Editing a helical minibinder against phospholipase A2

The starting design is a 65-residue minibinder that lays its second and third helices against a largely loop-built surface of phospholipase A2 from Episquamata. All structures here are computed, and every change in binding is a prediction, not a measurement.

Target sequence: MISTPKKFYEESKQSVLAVNGNLFQFGRMIQKLTGKTSFPHYTTYGCYCGVGGQGKPRDDTDRCCLAHDCCYEKLKDCNTNTDIYNYSIDDGVITCGEGSSCEKQICECDKTAALCLKDHLDTYNKEYRFYSDKNCQEGPMKC

Starting binder: VSEALKELEEKLDKLLNEKDFKAHSKLMKAWIKKFADDPDSEEGKEFQRIFFKNVMLNKKARAEQ

Backbone model:
């Protein structure tokens, strides 16, 4: 348990330096499950992945990111920016570990999103990778 | 290099303080391609720190409306 979270944190430290703690963990989940680094593959994808938060999601990958944003929104009493959680990844299986209620729920949000992104890799569209906000004008985020 | 990123971070801070979330998002997006091909350089790593911090601040502030 201790060795896995510490090992992943240390190994990823230089690739995702000074990012908010749980976003570093989420980026690692994404990389391990999809083979794509979160920067730049998911940082401006569609209307909801990374920068964004309005309009209609463009595809299933974008819908994964909408759901993740909505998951975090349910945790308004939590520090979703900075709260580090315990987790392990073993052979593509993500397990959320012990921690506070917030930490466990943030981890479950991230786990669900990373699995969702993996499940929709077959329709990942490179044309949406650097998506313009002008194409996301259908209205505010709806959960 | 670091002076340009310092100026970027200051501009992002100003836009958040003004609650101009559309301009804030547009500024972040404008810089992504500069670092997409070499994200592990020292400048690329510093950009990523600034970028992910500001993505989360933007989303949190917009959710509070």
């Amino acid at each position: 348990m201790i060795s896995t979270p510490k090992k992943f944190y240390e190994e990823s430290k230089q690739s995702v330096l000074a990012v908010n703690g749980n976003l570093f963990q989420f980026g690692r989940m994404i990389q391990k499950l999809t083979g794509k680094t979160s920067f730049p593959h998911y940082t401006t994808y569609g209307c909801y992945c990374g920068v964004g938060g309005q309009g209609k999601p463009r595809d299933d990958t974008d819908r994964c990111c909408l759901a993740h944003d909505c998951c975090y929104e349910k945790l308004k009493d939590c520090n979703t920016n900075t709260d580090i959680y315990n987790y392990s990844i073993d052979d593509g299986v993500i397990t959320c570990g012990e921690g506070s209620s917030c930490e466990k729920q943030i981890c479950e949000c991230d786990k669900t999103a990373a699995l969702c992104l993996k499940d929709h890799l077959d329709t990942y569209n490179k044309e949406y990778r650097f998506y313009s906000d002008k194409n996301c004008q259908e209205g505010p985020m709806k959960c | 290099v670091s002076e340009a990123l310092k100026e970027l971070e200051e501009k992002l801070d100003k836009l958040l303080n003004e609650k101009d979330f559309k301009a804030h998002s547009k500024l972040m997006k404008a810089w992504i391609k500069k670092f997409a091909d070499d994200p592990d350089s020292e400048e690329g790593k510093e950009f990523q720190r600034i970028f992910f911090k500001n993505v989360m601040l933007n989303k949190k502030a917009r959710a509070e409306q």

Binder residues including Ile32, Phe35, Phe47, Gln48 and Phe52 surround the target's Phe39, while Met28, Phe51 and Val55 meet its Val51. The binder's Lys29 and Lys59 form salt bridges with target Asp133 and Asp69, respectively. Every edit is made to the binder, on the best design so far, called the current lead.

The first mutant carries Ile32Ser in helix 2, where isoleucine touches target Phe39, Thr44 and Phe130. It is predicted to perform like the starting design, which remains the lead. Serine keeps both aromatic contacts, and binder Phe51 takes over at Thr44, so bulk here seems dispensable.

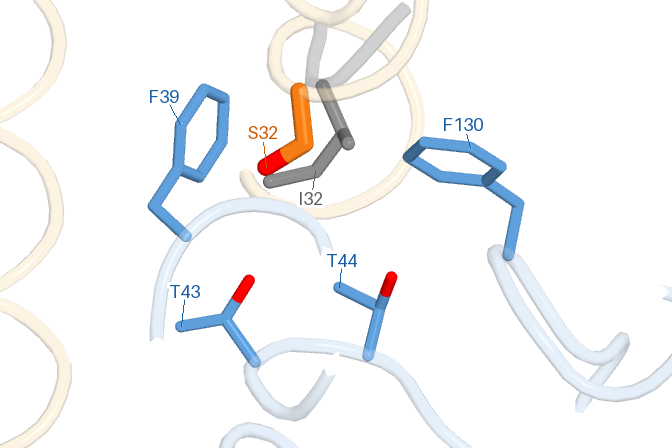
Ile32Ser near target Phe39, Thr44 and Phe130, with the old side chain gray, the new one orange and target residues blue. Dashes in these pictures mark polar contacts in a single prediction; the text counts only contacts that most of the models share.

Ala30Glu, Ile32Ala and Phe35Tyr come together in helix 2. Ala30 has no steady partner, Ile32 sits as before, and Phe35 touches target Phe39. Versus the current lead, this mutant is predicted to bind better, and it is carried forward. Glu30 makes no lasting contact, Ala32 keeps target Phe39 and Phe130, Tyr35 keeps Phe39, and binder Phe51 again reaches Thr44. The contacts do not reveal which edit helps.

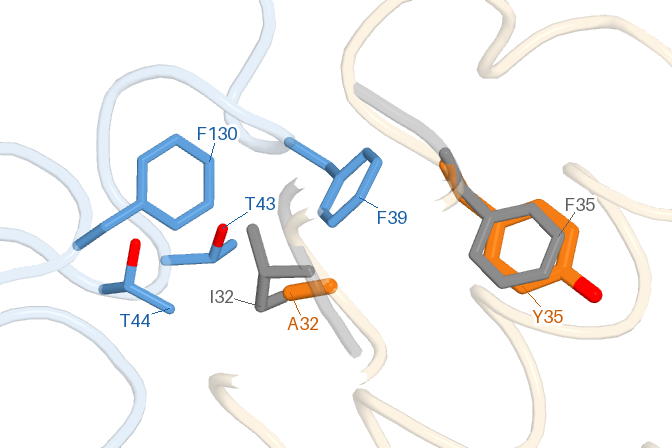
Ile32Ala and Phe35Tyr beside target Phe39, Thr44 and Phe130.

Phe51Trp enlarges a helix 3 ring lying among target Phe39, Thr43, Thr44 and Val51. Incorporating it is expected to reduce affinity sharply, so it is dropped. No reliable binding arrangement emerges; the larger indole may not fit this enclosed space.

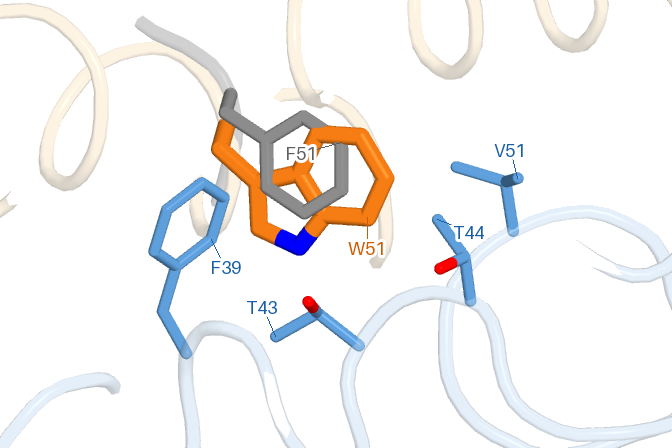
Phe51Trp among target Phe39, Thr43, Thr44 and Val51.

Lys33Arg and Phe47Leu alter residues touching target Phe130 and Phe39, respectively. The pair makes the binder bind far worse in the model and is discarded. The complex cannot be placed with confidence. Losing an aromatic partner for target Phe39 is a plausible cause, but the edits cannot be separated.

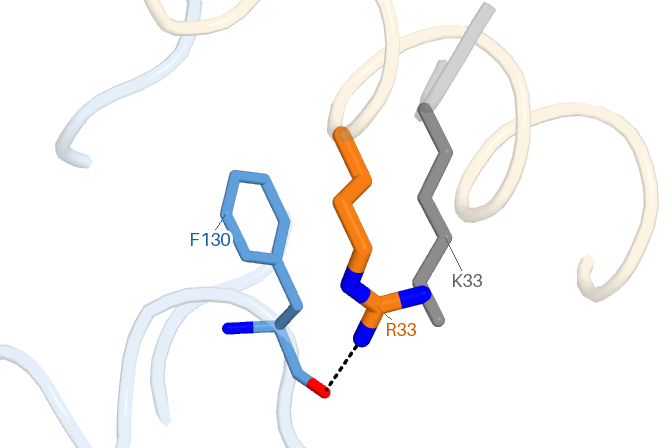
Lys33Arg beside target Phe130.

Val55Leu lengthens a helix 3 side chain that, in the current lead, touches target Gly50. The binder bearing it is predicted to outperform the lead and replaces it. Leucine meets both Gly50 and Val51 of the target, its extra reach probably improving nonpolar packing against this glycine-rich loop.

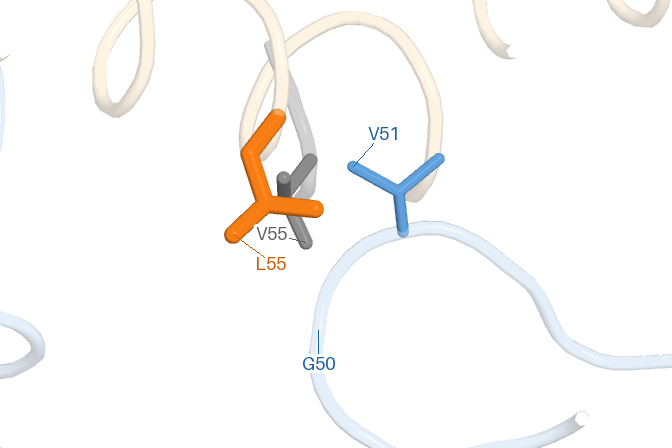
Val55Leu beside target Gly50 and Val51.

Ser25Ala removes a helix 2 hydroxyl that only grazes target Val51 and Asp133. The mutant is predicted to bind about as well as the current lead and is not kept. Alanine still brushes Val51, and binder Met56 picks up target Thr82. The hydroxyl apparently contributes little.

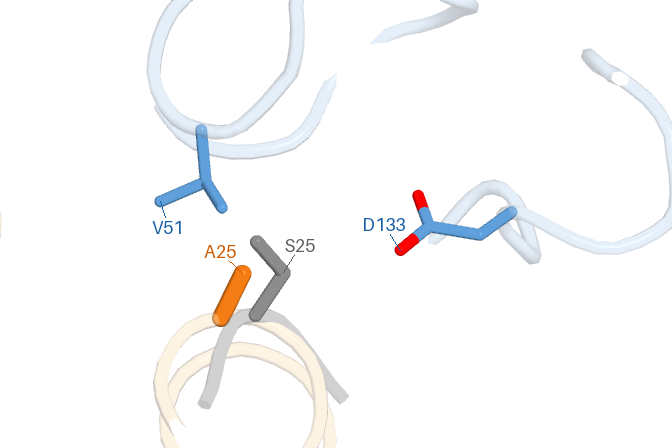
Ser25Ala near target Val51 and Asp133.

Lys29Val, Phe47Ser and Lys59Arg are combined next. Besides their salt bridges, Lys29 and Lys59 hydrogen-bond to the backbones of target Tyr131 and Gly50, respectively. Lys29 also touches target Thr44 and Val51, and Phe47 touches Phe39. Incorporating all three is expected to reduce affinity greatly, and the lead stands. Arg59 preserves both polar links, but Val29 forms neither, resting against target Thr44 and Phe130. Ser47 and binder Pro39 both lose target Phe39. The losses at positions 29 and 47 are the likelier causes.

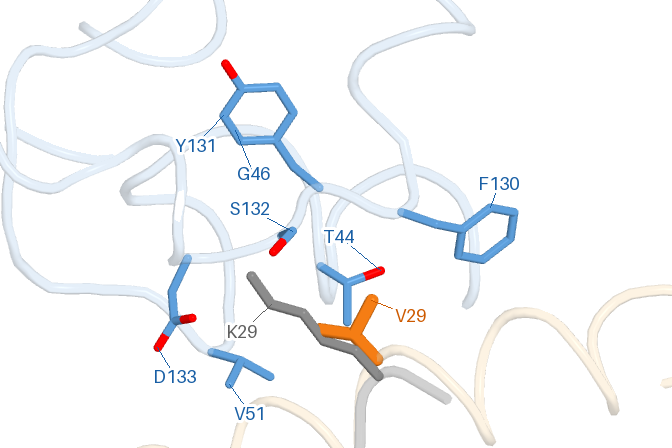
Lys29Val near target Thr44, Phe130, Tyr131 and Asp133.

Phe47Tyr and Phe52Asn change two helix 3 rings that touch target Phe39, with Phe52 also meeting Thr43. These edits worsen predicted binding and are left behind. Tyr47 keeps its contact, whereas Asn52 merely skims target Leu23, and binder Ala32 loses Phe39. A small amide probably cannot replace the broad nonpolar face at position 52, though the tyrosine may share responsibility.

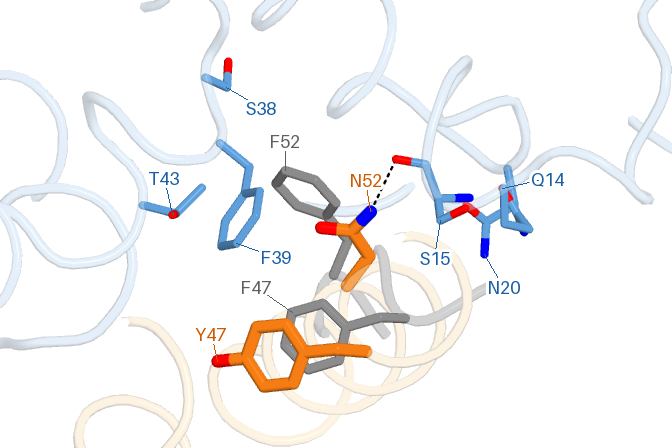
Phe52Asn and Phe47Tyr near target Asn20, Phe39 and Thr43.

Phe51Asn and Lys53Phe replace the ring against target Thr43, Thr44 and Val51 and a lysine touching target Val19. The binder bearing them is predicted to underperform the current lead by a wide margin and is set aside. No dependable complex is obtained. Together with the tryptophan result, this suggests position 51 needs both the size and the nonpolar character of phenylalanine, although Lys53Phe could also contribute.

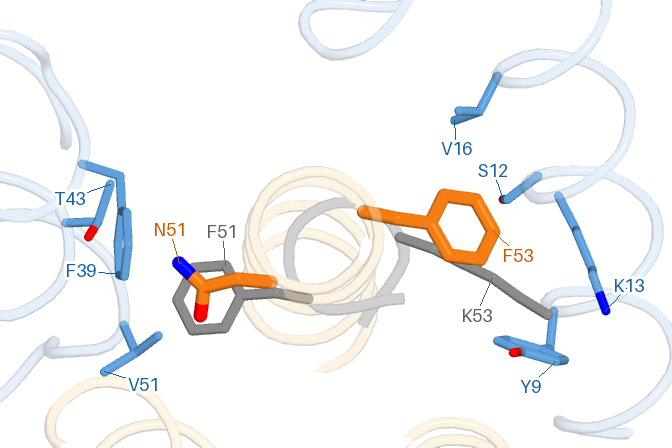
Phe51Asn and Lys53Phe with target Val16, Phe39, Thr43 and Val51.

Ala32Ser and Met56Ser follow. Ala32 touches target Phe39, and Met56, in helix 3, touches target Leu23 and Asn81. Versus the current lead, the mutant is predicted to bind better, and both edits are retained. Ser32 now meets target Phe130 instead, while Ser56 keeps only Asn81. These contacts offer no clear explanation for the gain.

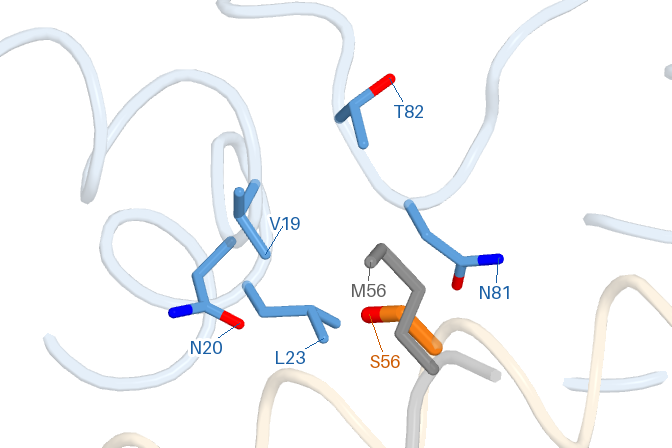
Met56Ser near target Leu23, Asn81 and Thr82.

Gln48Met replaces a helix 3 amide lying against target Phe39. Incorporating it is expected to lower affinity, so glutamine stays. Methionine keeps the contact, and binder Ser32 regains Phe39, leaving the decline unexplained. A greasier side chain is not automatically a better neighbor for an aromatic ring.

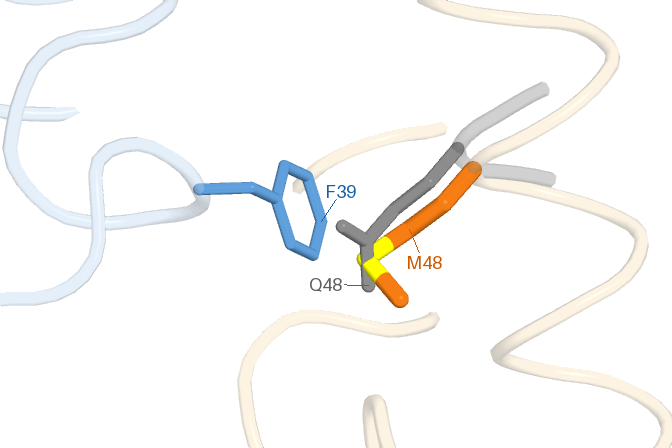
Gln48Met beside target Phe39.

Gln48Glu puts a negative charge at that same contact with target Phe39. It makes the binder bind worse in the model and is not adopted. The contact again survives. Since both a nonpolar and a charged replacement fall short, the position may prefer a neutral, polar amide.

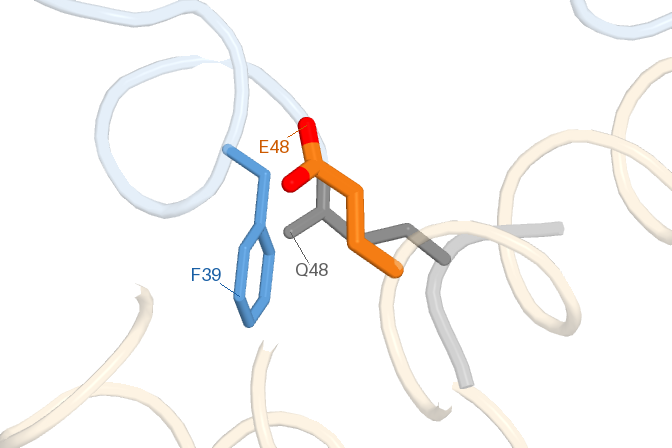
Gln48Glu beside target Phe39.

Lys29His, Lys53Ile and Ser56Gln come as a set. Lys29 holds target Tyr131 and Asp133, Lys53 touches target Val19 and has a backbone hydrogen bond to Asn20, and Ser56 meets target Asn81. The binder bearing them is predicted to fall far below the current lead, which stays. His29 bonds to the backbones of target Phe130 and Tyr131 but loses the salt bridge. The binder shifts, bringing Ile53 to target Val16 and Leu17, Gln56 to Val16 and Leu23, and its own Asp13, Leu16 and Asn17 to target Lys13 or Tyr9. The new contacts apparently cannot compensate for the disturbed fit.

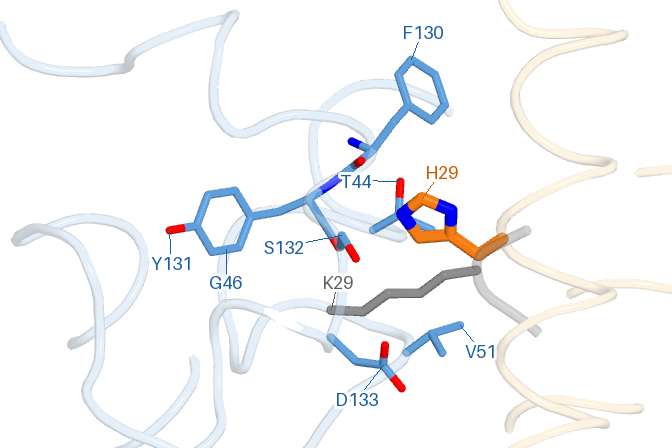
Lys29His near target Phe130, Tyr131 and Asp133.

Val1Met changes the binder's N-terminus, which has no steady target contact, and Ser56Ile changes the serine beside target Asn81. Versus the current lead, this mutant is predicted to bind better, and it takes over. Met1 remains free, while Ile56 spans target Leu23, Asn81 and Thr82. Binder Ser32 and Tyr35 regain target Phe39, and Phe52 adds Leu23. The compact, branched isoleucine is the likelier contributor, though it is not tested alone.

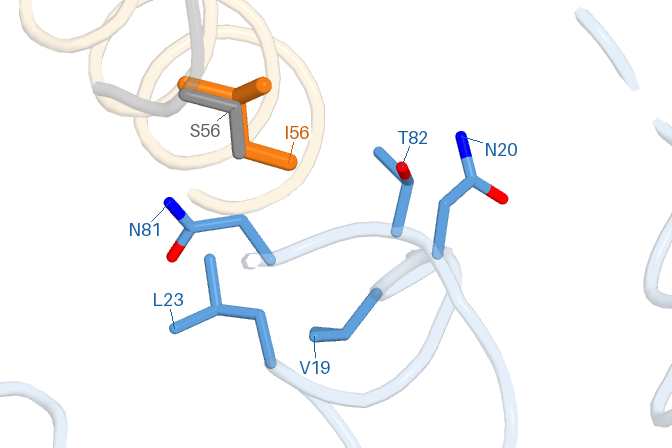
Ser56Ile among target Leu23, Asn81 and Thr82.

Phe52Ile replaces the ring now spanning target Leu23, Phe39 and Thr43. Incorporating it is expected to reduce affinity, so phenylalanine is kept. Isoleucine only glances off target Asn20 and Leu23, and binder Ile56 loses Thr82. Like asparagine, it seems too short to bridge this patch, despite being nonpolar.

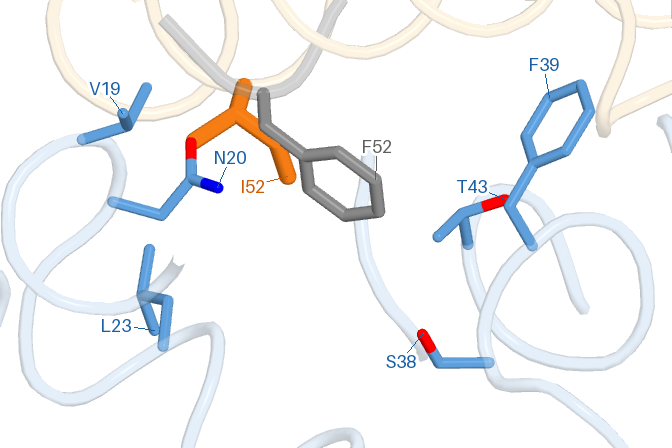
Phe52Ile near target Asn20, Leu23, Phe39 and Thr43.

Lys11Glu reverses a helix 1 charge with no steady target partner. The edit leaves predicted binding about the same and is not taken up. Glutamate likewise makes no lasting contact, as expected away from the interface.

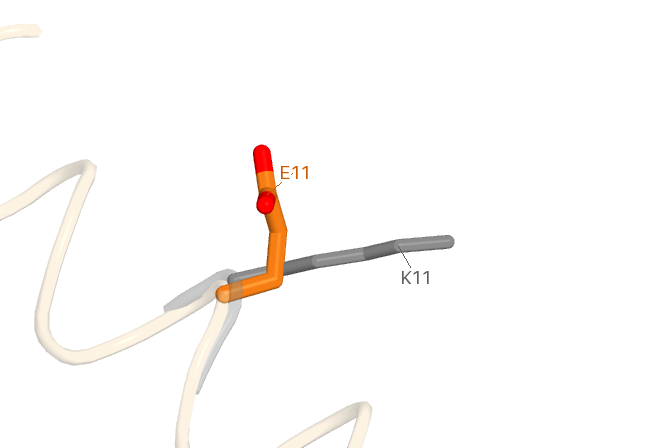
Lys11Glu, with no target residue close enough to be drawn.

The best design overall carries Val1Met, Ala30Glu, Ile32Ser, Phe35Tyr, Val55Leu and Met56Ile. It has a confidently modelled interface and is predicted to bind far better than the start.

Final binder: MSEALKELEEKLDKLLNEKDFKAHSKLMKEWSKKYADDPDSEEGKEFQRIFFKNLILNKKARAEQ

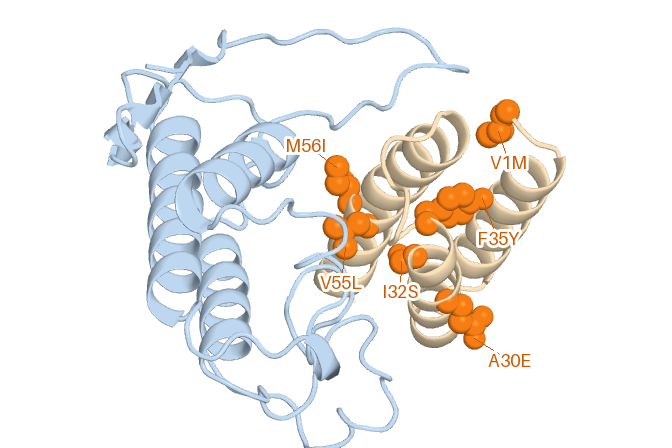
The final complex, with the target pale blue, the binder pale orange and side chains that differ from the start as orange spheres.

For this target, the predictions favor aromatic packing around its Phe39 and Thr43: phenylalanine at binder positions 51 and 52, and probably a ring at 47, with glutamine at 48. Position 32 can be small. Leucine at 55 suits target Gly50 and Val51, and isoleucine at 56 appears to suit Leu23, Asn81 and Thr82, although serine is also accommodated. Lysine at 29 looks worth keeping for target Tyr131 and Asp133, though it is only changed alongside other edits. Binder Lys59 still bonds to the target's Gly50 backbone, but its salt bridge is absent from the final model. The predictions argue against resizing position 51, shortening 52, placing methionine or glutamate at 48, and removing the ring at 47 or the charge at 29.